The target was 2-aminomuconate deaminase, a bacterial enzyme. The site comprised its N-terminal strand and the loop that follows, together with two helical stretches and their adjoining loops.

Target sequence: MKEYRNPSNVYPPTSYTHQIEITGSERLLVLSGQVGRKEDGSVPEDPIEQLDVALENLLRNLQAANMDAQDIVKLTFYHVGEIDTTRRRELIASRLGGHKPCSTLLFITALANPTLKVEIDAWASSSS

Starting nanobody (VHH): EVQLAESGGGLVEPGGSLRLSCAASGRIIGILRMGWGRQAPGKQRELVATINSDGSTRYVDSVKGRFTISRDNAKNTVYLQMNSLKPEDTAVYYCNAFYKVGGDTYRYSWGQGTQVTVSS

This is the structural model for those sequences.
């Protein structure tokens, strides 16, 4: 069972949840960082398109474990360079169906390959 | 706890319409978001539409322009008006709620589902 909590004495979150408590027997899924690389190995130039590809790769990993976006408990976003924050927020909300897991957002100097502008870490949990 | 009861499913011809309803009952302190998901045989459940307490909505692209979600906050009820139905819309439709359980704590709940079959 998952309980979502935003303590009243902590600043209110916008597009995430402060904490998710997991109790009882649940499967835990730990994912490697997902980058904006398509199945054919290509990487789009646009950071928003890389974000969309990275989210698709994340959702495909969840599907392989019989999980969906609502099973996500933690996301960590790594961005290199600038990205349109409105388009970013709308894309994430669309891909997650409005689900707001725990989230960390970082803007960093570089990823392992200079063409990469986005990487996403994820943890998921399911009772089934 | 909040219980969700769906109704309005059935058999309809392609191009037809159905209106789904879902009523929330039990201990209701506040419901932040209500919505509809669907699951076709052999497929993963997908969220179709959501509506927040302020009336803002989201839809998956495959139903945009055909489906309309609405909410009656006083009755704790969510509706899905489904127009121009296609065979690809055939699924079990589940009601979903994100609701307050007390203090600063929230949960999701899913209903039992209602079958929608679009077939000639």
């Amino acid at each position: 069972m998952k309980e979502y909590r935003n303590p009243s004495n902590v600043y209110p979150p916008t597009s995430y949840t402060h904490q998710i408590e997991i109790t009882g027997s649940e499967r835990l899924l730990v994912l490697s960082g997902q980058v904006g690389r398509k199945e054919d190995g290509s990487v789009p130039e646009d950071p928003i398109e890389q974000l969309d590809v990275a989210l698709e790769n994340l959702l495909r990993n969840l599907q392989a474990a019989n999980m969906d976006a609502q099973d996500i408990v933690k996301l960590t976003f790594y961005h290199v360079g600038e990205i349109d924050t409105t388009r970013r927020r709308e894309l994430i909300a669309s891909r997650l169906g409005g689900h707001k897991p725990c989230s960390t957002l970082l803007f960093i100097t570089a990823l392992a390959n200079p063409t990469l502008k986005v990487e996403i870490d994820a943890w998921a949990s399911s009772s089934s | 706890e909040v219980q969700l009861a769906e109704s309005g499913g059935g058999l309809v011809e392609p191009g037809g319409s159905l209106r789904l309803s879902c009523a929330a009952s039990g201990r209701i302190i506040g419901i932040l978001r209500m919505g509809w998901g669907r699951q076709a045989p052999g497929k993963q459940r997908e969220l179709v539409a959501t509506i927040n307490s302020d009336g803002s909505t989201r839809y998956v692209d495959s139903v945009k322009g055909r489906f309309t979600i609405s909410r009656d906050n006083a009755k704790n009820t969510v509706y899905l008006q489904m127009n121009s139905l296609k065979p690809e819309d055939t699924a079990v439709y589940y009601c979903n709620a994100f609701y307050k359980v007390g203090g600063d704590t929230y949960r999701y709940s899913w209903g039992q589902g209602t079958q929608v079959t679009v077939s000639s």

The structures here were computed, so every effect on binding is a prediction rather than a measurement. Numbering is sequential along each chain and follows no antibody scheme.

In the starting model, the binder's CDR3 ran alongside the target's N-terminal strand, while its framework residues Q44, L47 and W110 met the target around Q63, Q70 and G97. Each candidate was built from and compared with the reference, meaning the best design up to that point.

## Candidate 1: R58P, D104S, R107I

Combining R58P in CDR2 with D104S and R107I in CDR3 gave much lower predicted affinity. Binder D104 had paired its backbone with target N6 and rested against P7 and S8. Binder R107 had formed a salt bridge with target E3, whereas R58 only grazed target A93. The variant could not be placed reliably. Isoleucine cannot make that salt bridge, but the loss could not be assigned to any one substitution.

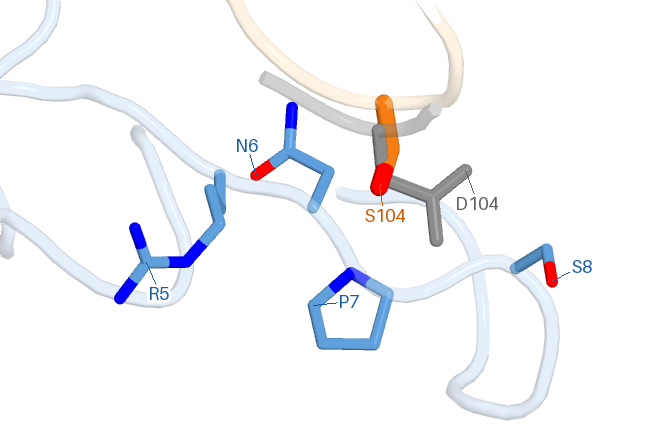
D104S is shown near target R5, N6, P7 and S8, with the old side chain gray, the new one orange and target residues blue. The close-ups each come from a single predicted structure, whose polar contacts are dashed; the text counts only contacts that most of the models share.

## Candidate 2: D104I, T105S, R107A, Y108D

Predicted affinity was far lower with D104I, T105S, R107A and Y108D, all in CDR3. Besides the contacts of D104 and R107, this put at risk hydrogen bonds from binder T105 to target R5 and from binder Y108 to target H99. No dependable pose emerged, perhaps because so much of the strand-facing segment changed at once.

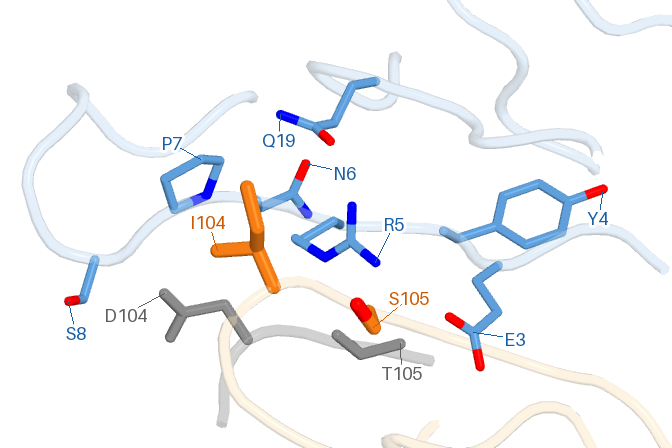
D104I and T105S are overlaid on the reference pose, beside target E3 through S8 and Q19.

## Candidate 3: N52M

N52M alone, in CDR2, lowered predicted affinity. The asparagine had made no persistent contact with the target, and the variant's placement was uncertain, so the contacts offered no explanation. The starting design remained the reference.

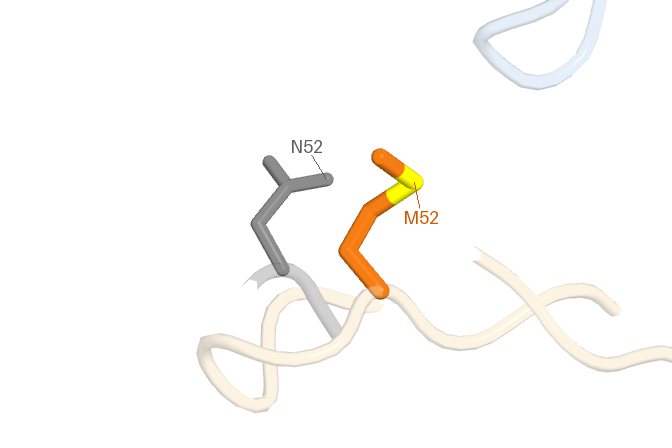
N52M is shown with no target residue near enough to draw.

## Candidate 4: R58Y, G103E, Y108L

With R58Y in CDR2 and G103E and Y108L in CDR3, predicted affinity was higher, and this became the reference. Where the arginine had brushed target A93, the tyrosine lay across A93, S94, G97 and G98. Such small residues leave backbone exposed, a plausible seat for a flat ring. Binder E103 just reached target S8, and L108 leaned on target Q70, giving up the tyrosine's contacts with target Y4 and H99.

Elsewhere, binder R33 gained hydrogen bonds to target Q70 and the G98 backbone, and binder R45 gained a salt bridge to target D71, although Q44, L47 and D104 lost some contact. R58Y looked the likeliest contributor, but it was not tested alone.

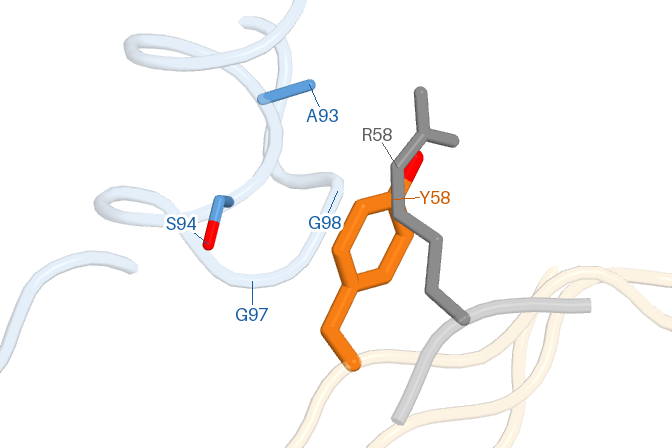
R58Y is shown with target A93, S94, G97 and G98.

## Candidate 5: N52M

On the new reference, N52M gave higher predicted affinity and was kept. The methionine made glancing contact with target G98, where the asparagine had made none that persisted, and binder R33 lost its hydrogen bond to that glycine. This hardly explained the gain. Since the same substitution had been unfavorable before, its effect apparently depended on the background, possibly on Y58 in the same CDR.

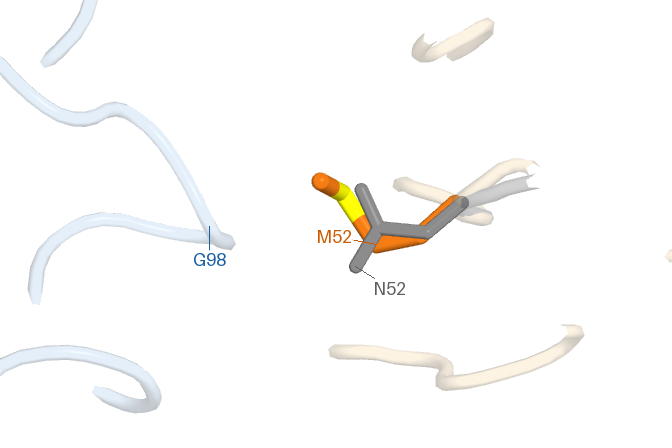
N52M is shown beside target G98.

## Candidate 6: D104H, Y106R, R107K, L108Y

The CDR3 set D104H, Y106R, R107K and L108Y sharply lowered predicted affinity. The strand pairing slipped by two residues: binder position 104 now paired with target Y4 instead of N6, and position 106 with target K2 instead of Y4. K107 kept a positive charge but not the salt bridge to target E3. Although Y108 hydrogen-bonded to target D68, binder R45 lost its links to target N66 and D71. The shifted register probably suited the rest of the interface poorly.

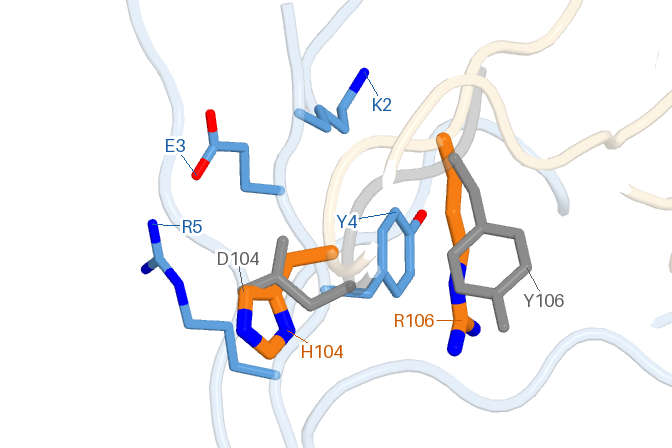
D104H and Y106R appear with target K2, E3, Y4 and R5, the old binder superposed on the new pose.

## Candidate 7: R33W, D104L, R107N

R33W in CDR1, together with D104L and R107N, left predicted affinity much lower. Binder R33 had hydrogen-bonded to target Q70 and lain against H99, while D104 and R107 held the target's strand. The model gave no trustworthy placement. Disturbing both regions, and removing the charge that complemented target E3, may have been too much.

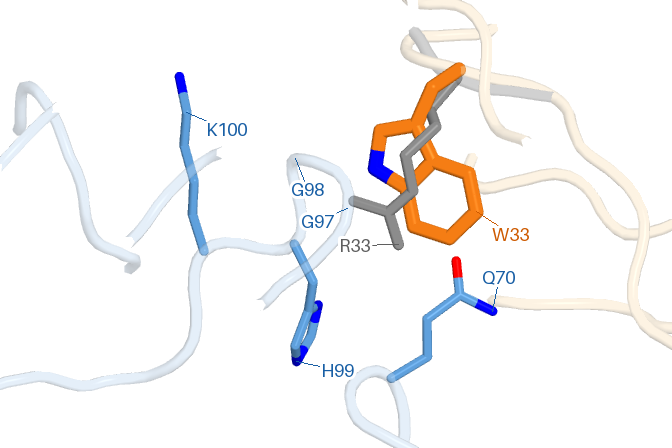
R33W is overlaid on the reference pose, with target Q70, G97, G98, H99 and K100.

## Candidate 8: R33F

Predicted affinity was lower for R33F alone. The ring rested on target Q70 but could not replace the arginine's hydrogen bond, and contact with target H99 disappeared. Binder N96 picked up a hydrogen bond to Q70, apparently without making up the difference. This polar patch seemed to prefer a long hydrogen-bond donor.

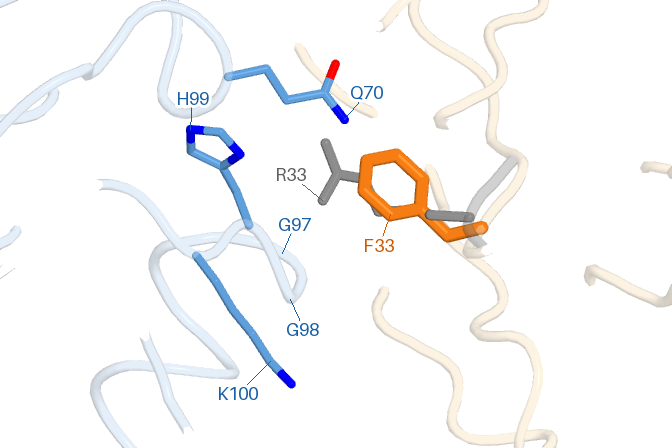
R33F is shown among target Q70, G97, G98, H99 and K100.

## Candidate 9: Y106P

Y106P, in CDR3, made predicted affinity far lower. The tyrosine had paired its backbone with target Y4 and also lain against that residue, whereas the variant had no reliable pose. Proline lacks an amide hydrogen and restricts the backbone, so it probably disrupted the strand pairing.

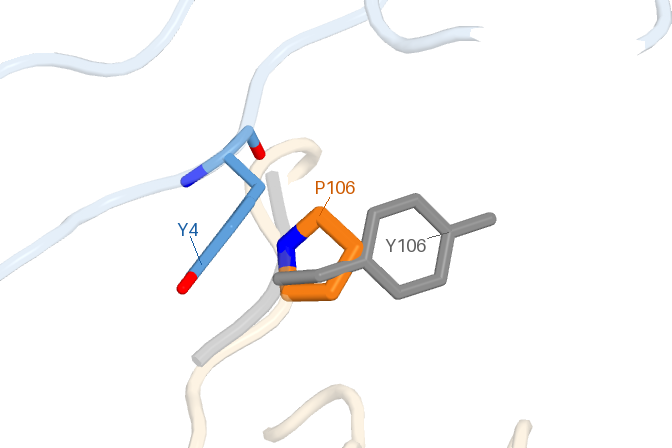
Y106P is overlaid on the reference pose next to target Y4.

## Candidate 10: Y106Q

With Y106Q, predicted affinity was essentially unchanged, and the reference kept its tyrosine. Glutamine preserved the backbone hydrogen bond to target Y4 but not the packing, and binder R45 lost a backbone hydrogen bond to target N66. Set beside the proline result, this suggested that position 106 mattered mainly for its backbone.

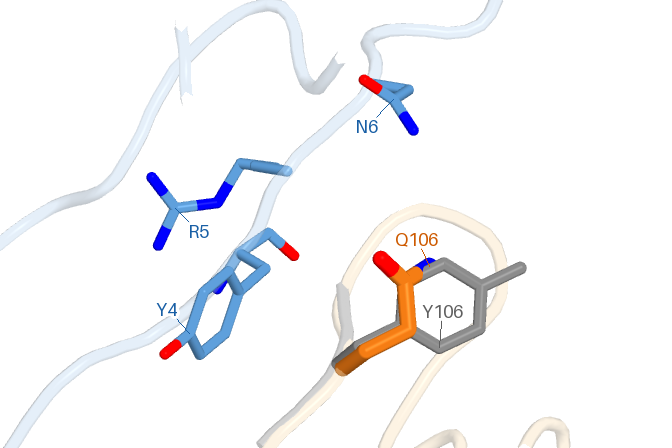
Y106Q is shown with target Y4, R5 and N6.

## Candidate 11: L32E

The CDR1 substitution L32E yielded higher predicted affinity and was carried forward. Neither side chain touched the target consistently in these models, so direct contacts did not account for it. A longer-range attraction between the new carboxylate and basic target residues was one possibility.

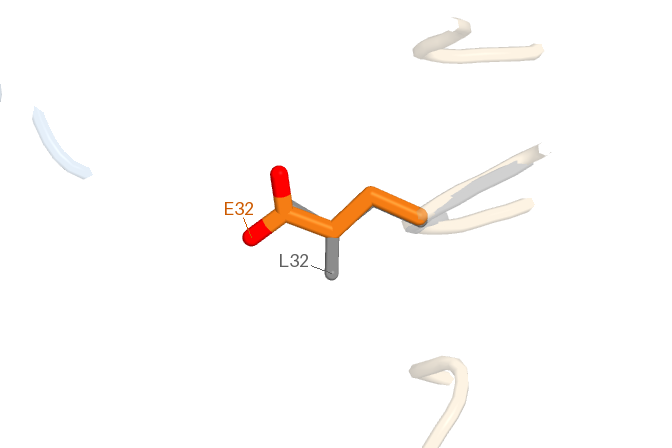
L32E is shown with no target residue within drawing range.

## Candidate 12: R33L, Y58P, N96S, D104N

Spread over all three CDRs, R33L, Y58P, N96S and D104N produced much lower predicted affinity. Leucine touched target G98 and H99 but could not make the hydrogen bonds that R33 now formed with target Q70 and H99. Proline reached only G97 of the target patch that Y58 had covered. Binder S96 gained a hydrogen bond to target Q70, and N104 stayed paired with target N6. The losses at 33 and 58 were therefore the likelier causes, though neither was isolated.

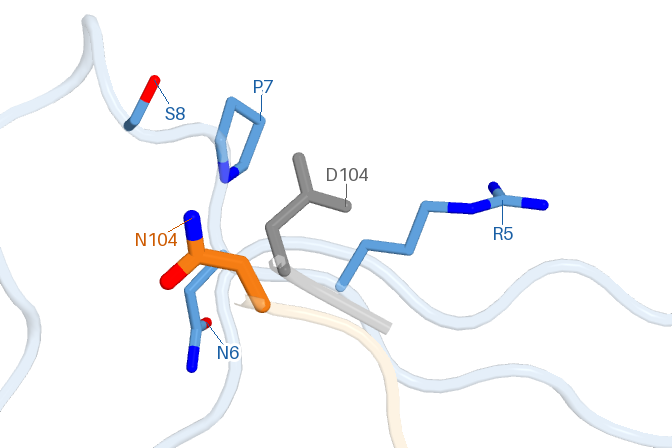
D104N is shown with target R5, N6, P7 and S8.

## Candidate 13: I29L

I29L, in CDR1, left predicted affinity about where it was and was not adopted. Neither isomer made lasting contact with the target, consistent with a conservative exchange outside the interface.

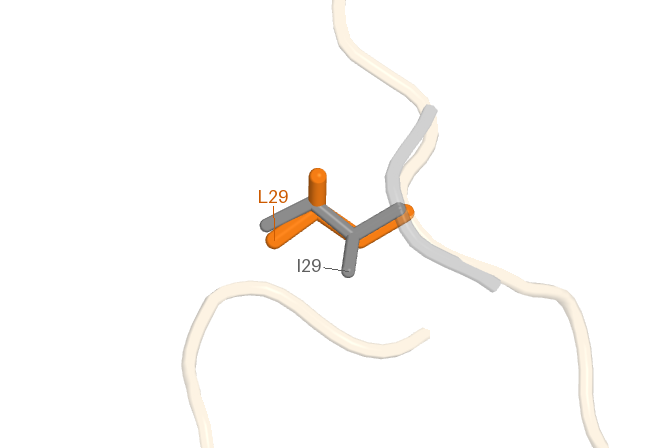
I29L is shown without target residues, none being close enough.

## Candidate 14: R33T

For R33T, predicted affinity came out far lower. Threonine made no sustained target contact, forfeiting the arginine's hydrogen bonds to target Q70 and H99. Binder L47 also came off target D68, and new contacts from binder Q44 and N96 did not compensate. Threonine can donate a hydrogen bond, so reach presumably mattered as well as polarity. That would fit the milder loss with phenylalanine, which still touched Q70.

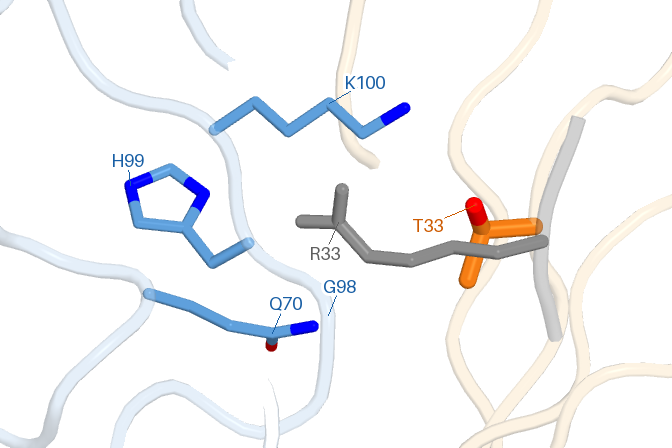
R33T is shown with target Q70, G98, H99 and K100.

## Candidate 15: T105G

T105G, in CDR3, resulted in lower predicted affinity. The threonine had sat against target E3 and R5 and hydrogen-bonded to R5. Glycine only skimmed that stretch, and binder R107 lost its packing against target E3. A β-branched residue also favors an extended backbone, so added flexibility may have compounded the lost contacts.

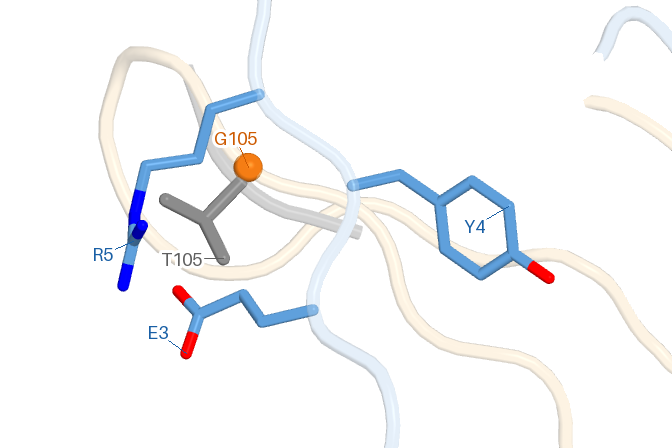
T105G is shown beside target E3, Y4 and R5.

## Candidate 16: Y58M, T105S, Y106F, L108Y

Together, Y58M, T105S, Y106F and L108Y gave much lower predicted affinity. The local changes looked modest. M58 lost target S94, S105 hydrogen-bonded to target E3 instead of R5, F106 kept the backbone pairing, and Y108 regained target Y4 and H99.

Binder R33, however, shifted toward target G98, losing its hydrogen bond to Q70 and its packing on H99. The tyrosine at 108 may have competed with it for that patch, but the four substitutions could not be separated.

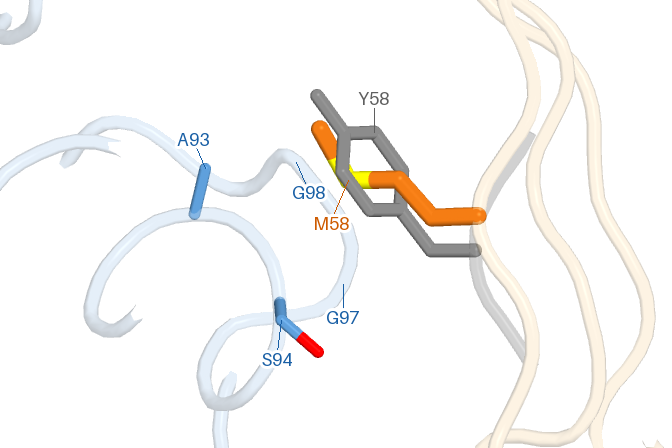
Y58M is shown with target A93, S94, G97 and G98.

## Candidate 17: I29L, S56T, T57A, G102T

I29L in CDR1, S56T and T57A in CDR2, and G102T in CDR3 brought higher predicted affinity, and all were kept. None of these positions contacted the target consistently, before or after. Binder R33 gained packing on target G98 and D104 on target R5, while binder T50 and T105 lost theirs on target G97 and R5, respectively. These shifts did not clearly explain the gain. I29L alone had been neutral, so the others probably contributed, perhaps by adjusting loop shape.

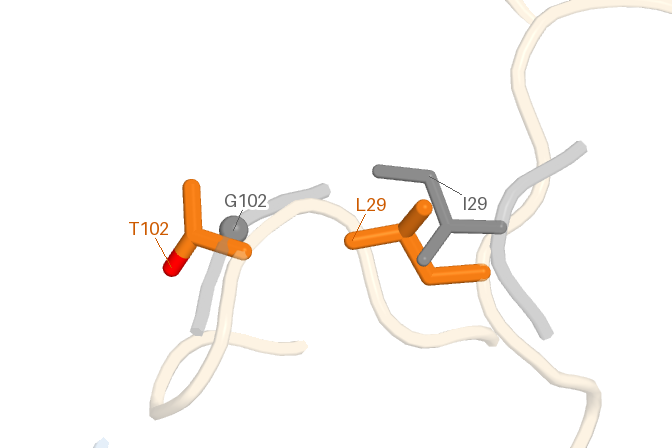
I29L and G102T are shown with no target residue close enough to include.

## The resulting design

Candidate 17 was the best overall, with far higher predicted affinity than the start and a confidently modelled interface. It carried I29L, L32E, N52M, S56T, T57A, R58Y, G102T, G103E and Y108L. In its model, binder E32 formed a salt bridge with target K100, a possible reason for the earlier gain from L32E.

Final sequence: EVQLAESGGGLVEPGGSLRLSCAASGRILGIERMGWGRQAPGKQRELVATIMSDGTAYYVDSVKGRFTISRDNAKNTVYLQMNSLKPEDTAVYYCNAFYKVTEDTYRLSWGQGTQVTVSS

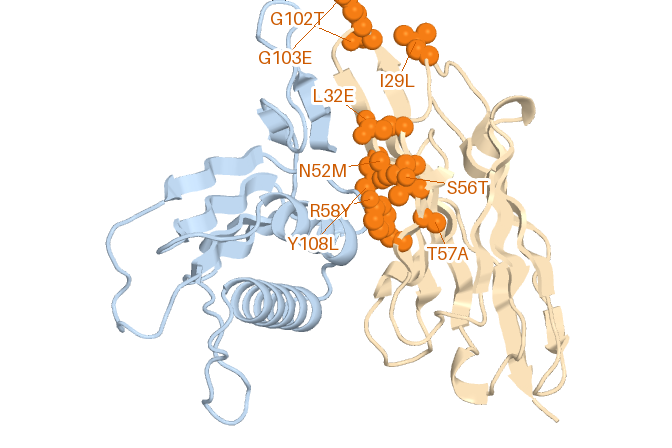
The whole complex is shown with the target pale blue, the binder pale orange and side chains that differ from the start as orange spheres.

## What the predictions favored

The predictions favored a CDR3 paired in register with the target's N-terminal strand, with binder position 104 opposite target N6 and 106 opposite target Y4. Position 106 tolerated glutamine but not proline, and 105 did better with threonine than with glycine. Binder R107 complemented target E3. Every candidate that altered R107 or D104 fared much worse, although neither was changed alone.

Beyond the strand, the clearest preference was for arginine at binder position 33, long and polar enough to hydrogen-bond with target Q70 and H99. The best models also had a tyrosine at 58 over the target's small residues between A93 and G98, and a leucine at 108 against target Q70, both supported only by combined substitutions. Glutamate was favored at 32, near target K100, and methionine at 52 only in the later background. The binder's framework took part too, with Q44 on target Q63, R45 bridging to target D68 and D71, and L47 against target D68 and Q70.

The predictions argued against proline or glycine in the paired segment, a short or nonpolar side chain at 33, and changing several strand-facing residues at once.